# Mutations in an antibody Fv directed at the ImmA peptidase

The target is the Zn-dependent peptidase ImmA (M78 family) from Pseudoclavibacter.

Target sequence: MYDPYEHAQKLGLKIEEARIRTANALLIPEKNLILVRPKLPAVHRRATIAHEIVHFEKMDVGRAPWQEDRADRIAAKRLILPADVLRAERMYEHPELIARELGVPTKYLHAWRQAA

Starting Fv, numbered sequentially along each chain: VH: QVQLTESGPGLVAPSQSLSITCTVSGFSLSKYYMHWVRQPPGKGLEWLVVILNDGYIYYNSALKSRLSISKDNSKSQVFLKMNSLQTDDTAMYYCARGRTMDYWGQGTTLTVSS VL: DIELTQSPATLSVTPGDSVSLSCRASQSISDYLHWYQQKSHESPRLLIKYATESMSGIPSRFSGSGSGTDFTLSINSVETEDFGMYFCQQAYSYPFTFGGGTKLEIK

All structures and binding outcomes here are computed predictions, and none has been measured.

## 1. Heavy S30T and Y58M, light M55L and Y92R

Light Tyr92 rests against target Leu86, heavy Tyr58 grazes target Arg113, and heavy Ser30 and light Met55 make no lasting contact. The starting Fv, which is the first reference, is predicted to remain much the better binder. The mutant cannot be placed reliably on the target. Replacing an aromatic ring with a charge beside a leucine may contribute, but no mutation is isolated.

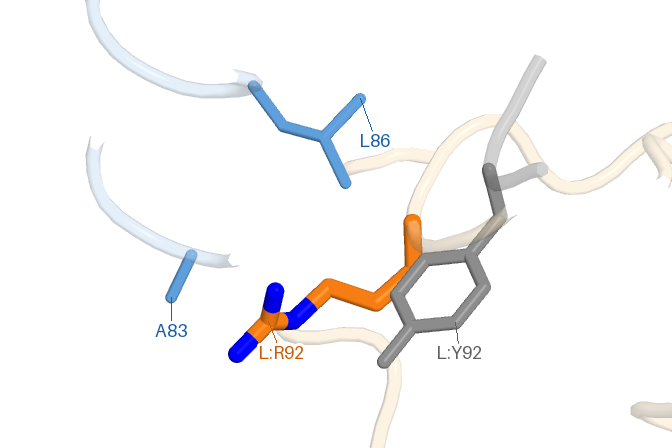
Light Y92R near target Ala83 and Leu86, with the old side chain gray, the new one orange and target residues blue. Each close-up shows one of several predicted models, with close polar atoms joined by dashes; the text counts only contacts that most of the models share.

## 2. Heavy Y58E, light Y32F

Light Tyr32 packs against target Leu86 and hydrogen-bonds to its backbone, while heavy Tyr58 only brushes target Arg113. The predicted effect on binding is favorable, and this mutant becomes the reference. Light Phe32 keeps the packing without the hydrogen bond, and heavy Glu58 has no stable contact. A nonpolar ring may suit the leucine better, though either mutation could contribute.

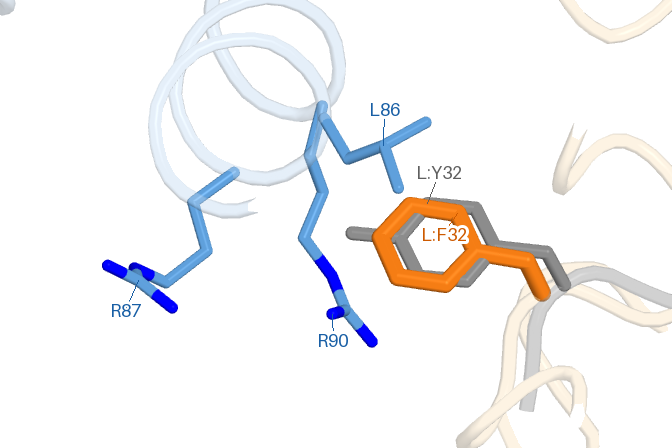
Light Y32F beside target Leu86, Arg87 and Arg90.

## 3. Light S93L

Light Ser93 has no persistent contact with the target. The mutation is predicted to impair binding severely, and the reference stays. No dependable pose emerges, and the contacts do not explain the loss.

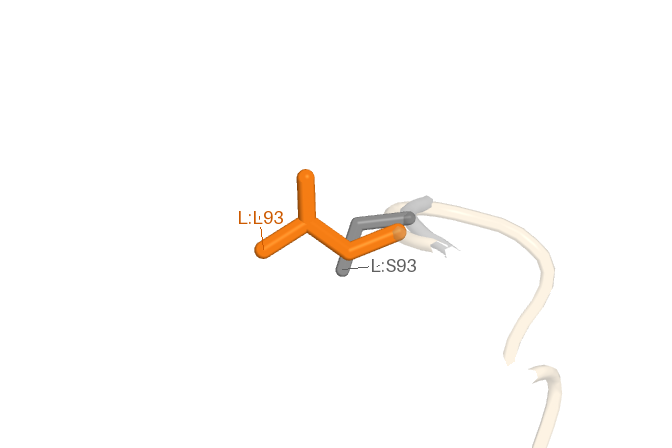
Light S93L laid onto the reference pose, with no target residue close enough to draw.

## 4. Heavy N53P

Heavy Asn53, in CDR-H2, hydrogen-bonds to the backbone of target Glu93. The mutant is predicted to outperform the reference by a wide margin and replaces it.

Heavy Pro53 packs against target His94 and Pro95, and the pose shifts. Heavy Tyr32 now meets target Glu93, heavy Tyr56 meets target His110, and heavy Leu52 moves from target Arg113 to Pro95. Heavy Tyr33 loses its hydrogen bonds to target Glu89 and Glu93. Proline's compact ring probably fits this surface and stiffens the loop, outweighing the lost bonds.

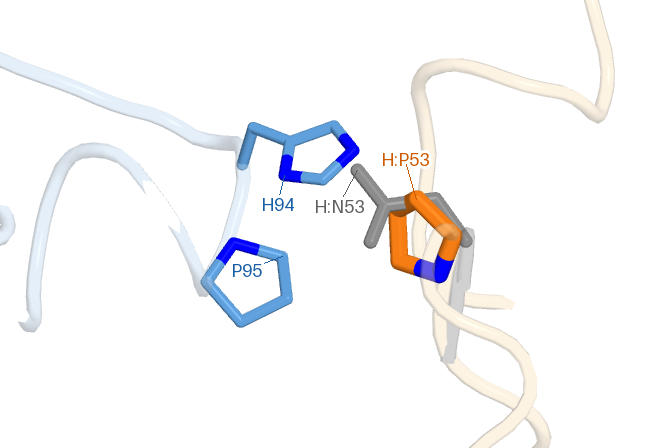
Heavy N53P beside target His94 and Pro95, with the old binder laid onto the new pose.

## 5. Heavy S30T, light Y92G, Y94A and F96I

In CDR-L3, light Tyr92 lies against target Pro82 and Trp112. Light Tyr94 and Phe96 contact target Arg113, the former also through a backbone hydrogen bond, and heavy Ser30 grazes target His94. The computed effect on binding is strongly detrimental, so the reference stands. There is no reliable pose, but removing three aromatic rings plausibly strips away much of this loop's packing.

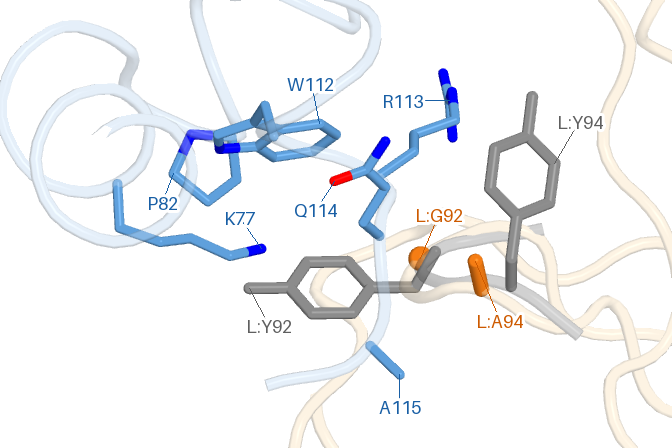
Light Y92G and Y94A on the reference pose, near target Pro82, Trp112 and Arg113.

## 6. Light E53K and S93R

Light Glu53 forms a salt bridge with target Arg90, and light Ser93 skims target Arg113, Gln114 and Ala115. The pair is expected to weaken binding greatly and is dropped. Although the pose is uncertain, both mutations would put positive charge near a target arginine, which suggests repulsion.

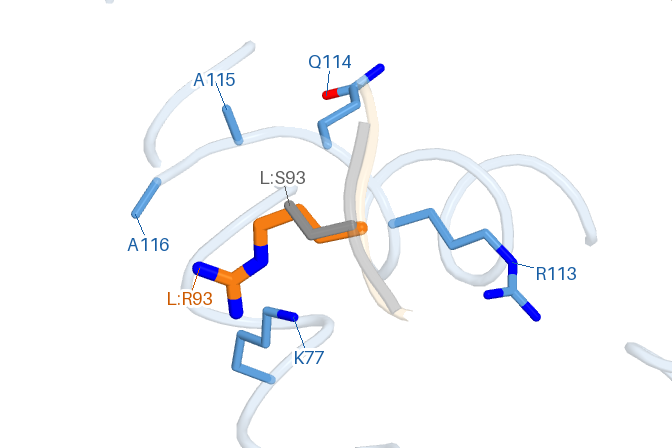
Light S93R on the reference pose, near target Lys77, Arg113, Gln114 and Ala115.

## 7. Heavy P53I and D54K, light M55L and F96W

Heavy Pro53 contacts target His94 and Pro95, while heavy Asp54 touches target Pro95 and hydrogen-bonds to target His110. Light Phe96 rests on target Arg113, and light Met55 has no regular partner. The reference is predicted to bind far better and is kept. With no trustworthy pose for the mutant, disruption of the CDR-H2 fit is only one possible cause.

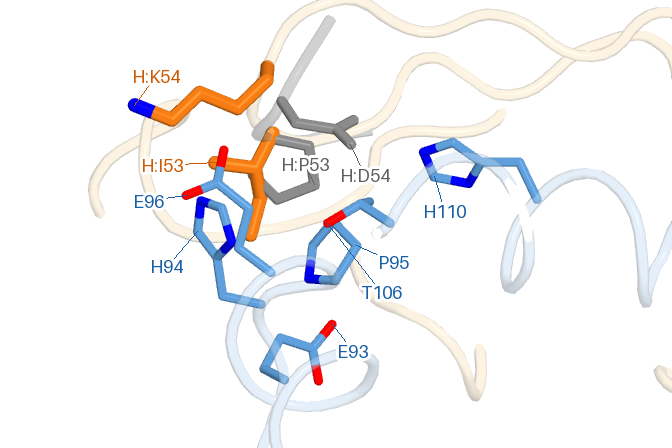
Heavy D54K and P53I on the reference pose, near target His94, Pro95 and His110.

## 8. Heavy D54K, light F32Y

Heavy Asp54 bonds to target His110, and light Phe32 sits among target Pro82, Val85, Leu86 and Trp112. The modelled effect on binding is strongly unfavorable, leaving the reference unchanged. The mutant has no clear pose. Lysine cannot accept a hydrogen bond as aspartate can, and tyrosine brings a hydroxyl into a hydrophobic patch, so either could be responsible.

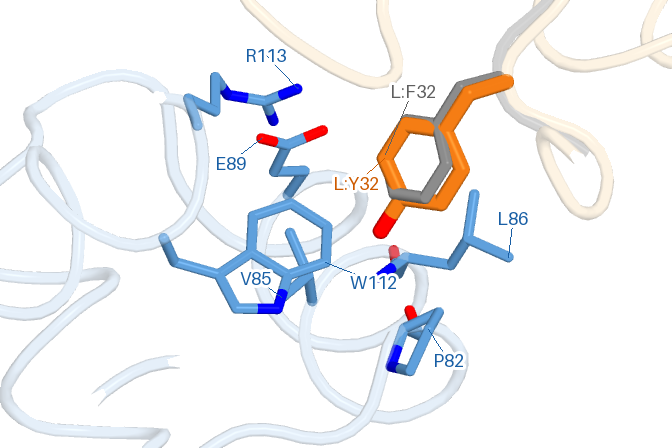
Light F32Y on the reference pose, near target Pro82, Val85, Leu86 and Trp112.

## 9. Heavy D54Y, light Y50I, E53L and Y94R

Heavy Asp54, light Tyr50 and light Tyr94 hydrogen-bond to target His110, Glu89 and the Arg113 backbone, respectively. Light Tyr50 also covers target Leu86, and light Glu53 pairs with target Arg90. These mutations are predicted to impair binding heavily and are discarded. No convincing pose results, possibly because several polar contacts disappear together.

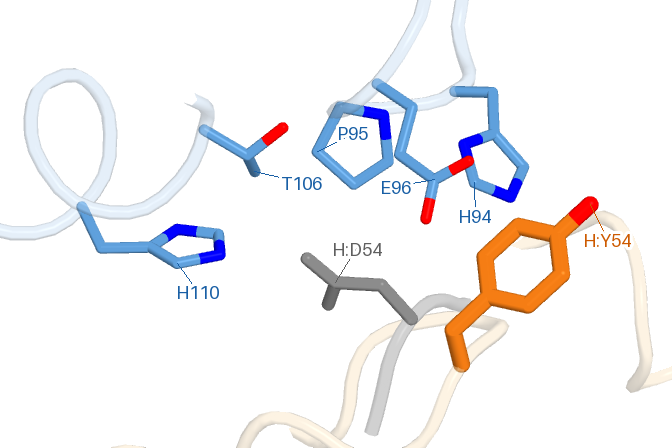
Heavy D54Y on the reference pose, near target Pro95, Glu96 and His110.

## 10. Heavy Y33K and D54V

Heavy Tyr33 lies against target Glu93, and heavy Asp54 spans target Pro95 and His110. The reference remains by far the better predicted binder. The mutant's placement is unresolved. Valine's side chain cannot hydrogen-bond, and any attraction between lysine and the glutamate apparently fails to offset the combined losses.

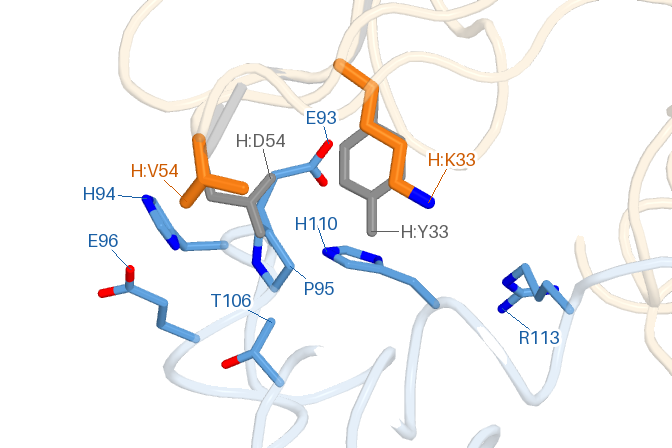
Heavy D54V and Y33K on the reference pose, near target Glu93, Pro95 and His110.

## 11. Heavy Y56W and E58Y, light T52S and S93L

Heavy Tyr56 packs against target His110 and hydrogen-bonds to target Gln114, which heavy Glu58 just reaches. Light Ser93 skims target Arg113 through Ala115, and light Thr52 makes no lasting contact. The predicted effect on binding is favorable, and the mutant becomes the reference.

Heavy Trp56 stays on target His110, while heavy Tyr58 bonds to that residue's backbone and packs against target His110, Arg113 and Gln114. Light Leu93 contacts target Arg113 and Ala115, and light Ser52 remains unengaged. Light Tyr92 and Tyr94 gain backbone hydrogen bonds to target Arg113 and Ala115, respectively, although light Phe96 leaves the arginine.

Fuller coverage of the target's C-terminal end probably explains the gain, which cannot be assigned to one mutation. Light S93L was harmful alone in mutant 3, so its effect seems to depend on the shifted pose or the accompanying mutations.

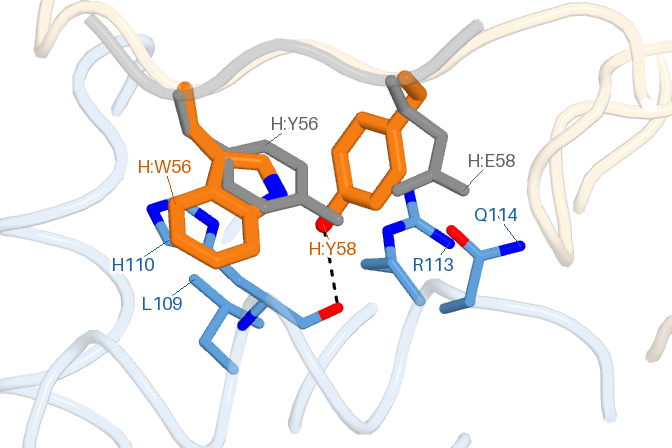
Heavy E58Y and Y56W beside target Leu109, His110, Arg113 and Gln114.

## 12. Light A91M

The backbone of light Ala91 hydrogen-bonds to target Arg113. The mutation is computed to weaken binding sharply and is not kept. That bond survives, but heavy Leu52 loses target Pro95, and heavy Tyr58 loses its bond to target His110 and its packing against target Arg113. The bulkier methionine may disturb how the heavy chain is seated.

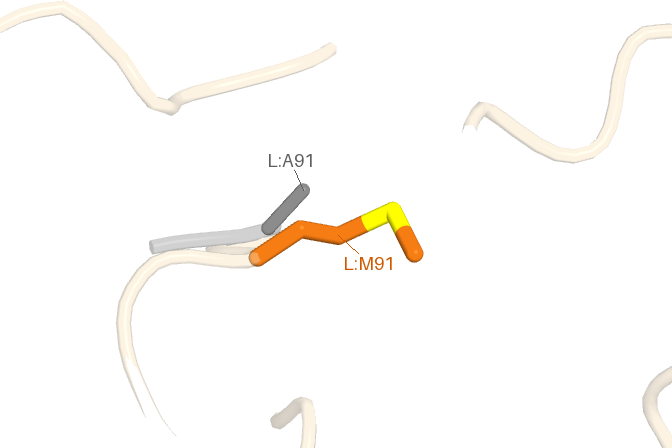
Light A91M, with no target residue close enough to draw.

## 13. Light D31G and Y94R

Light Asp31 touches target Leu86. Light Tyr94 lies along target Arg113 and makes backbone hydrogen bonds with it and target Ala115. The reference is expected to remain much the stronger binder. No reliable pose is found, but the new arginine may repel the target's, and glycine may loosen CDR-L1.

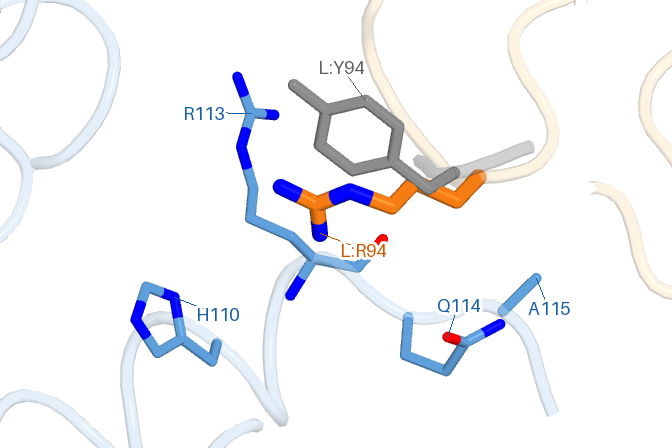
Light Y94R on the reference pose, near target His110, Arg113, Gln114 and Ala115.

## 14. Heavy Y58P and G98L

Heavy Tyr58 engages target His110, Arg113 and Gln114, and heavy Gly98 in CDR-H3 grazes target Glu93. The predicted effect on binding is highly detrimental, and the reference holds. The pose is uncertain. Proline removes the aromatic ring and may distort the backbone, while leucine may crowd CDR-H3.

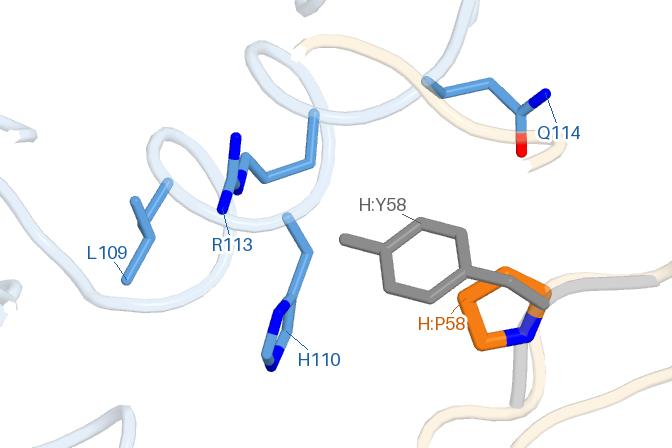
Heavy Y58P on the reference pose, near target His110, Arg113 and Gln114.

## 15. Light F32Y

Light Phe32 packs against target Val85 and Leu86. Restoring tyrosine is predicted to impair binding greatly, so phenylalanine stays. Light Tyr32 contacts target Leu86 and bonds to its backbone, but no longer packs against target Val85. Heavy Leu52 loses target Pro95, and light Tyr50 loses its bond to target Glu89. Accommodating one hydroxyl appears to cost contacts across both chains.

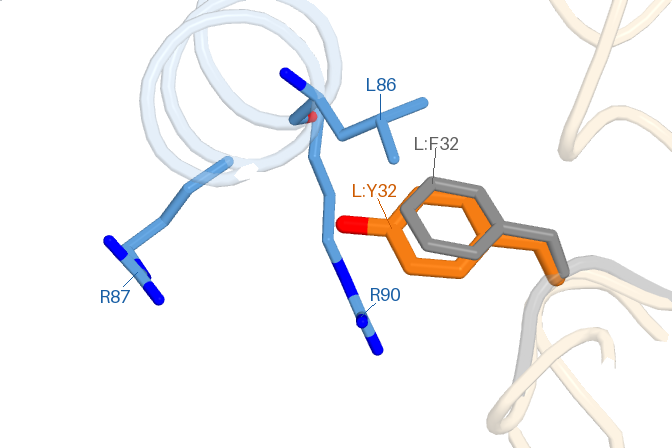
Light F32Y beside target Leu86, Arg87 and Arg90, with the old binder laid onto the new pose.

## Final design and target preferences

Mutant 11 is the best overall, with a confidently modelled interface and far better predicted binding than the start. It carries heavy N53P and Y56W and light Y32F, T52S and S93L, with heavy position 58 back at tyrosine.

Final sequence: VH: QVQLTESGPGLVAPSQSLSITCTVSGFSLSKYYMHWVRQPPGKGLEWLVVILPDGWIYYNSALKSRLSISKDNSKSQVFLKMNSLQTDDTAMYYCARGRTMDYWGQGTTLTVSS VL: DIELTQSPATLSVTPGDSVSLSCRASQSISDFLHWYQQKSHESPRLLIKYASESMSGIPSRFSGSGSGTDFTLSINSVETEDFGMYFCQQAYLYPFTFGGGTKLEIK

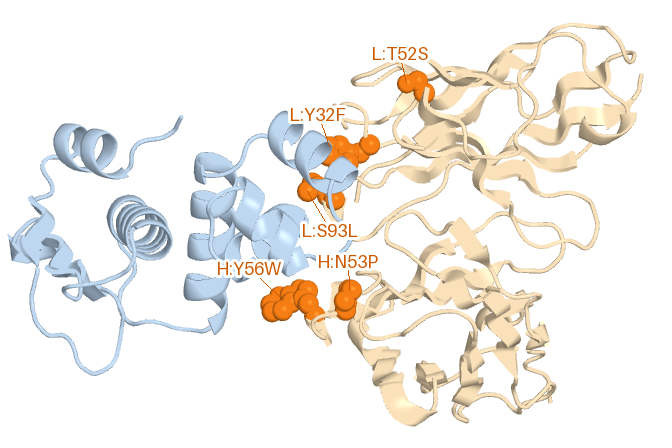
The final complex, with the target pale blue, the binder pale orange and side chains that differ from the start as orange spheres.

On the heavy chain, the predictions favor Pro53 against target His94 and Pro95, and aromatic rings at 56 and 58 around target His110. Heavy Asp54 supplies a hydrogen bond to that histidine despite lying near target Glu96. Every mutant replacing it fares badly, though none changes it alone. Heavy Tyr32 and Tyr33 cover target Glu93, and heavy Arg99, never mutated, forms salt bridges with target Glu89 and Glu93.

On the light chain, they favor Phe32 on target Val85 and Leu86, Tyr50 bonding to target Glu89, and an acid at 53 facing target Arg90. A small residue at light 91, followed by Tyr92, Leu93 and Tyr94, suits the surface around target Arg113.

The clearest changes to avoid are a hydroxyl on the ring at light 32 and bulk at light 91. The combined mutants also argue against positive charge near target Arg90 or Arg113, and against stripping aromatic rings from CDR-L3.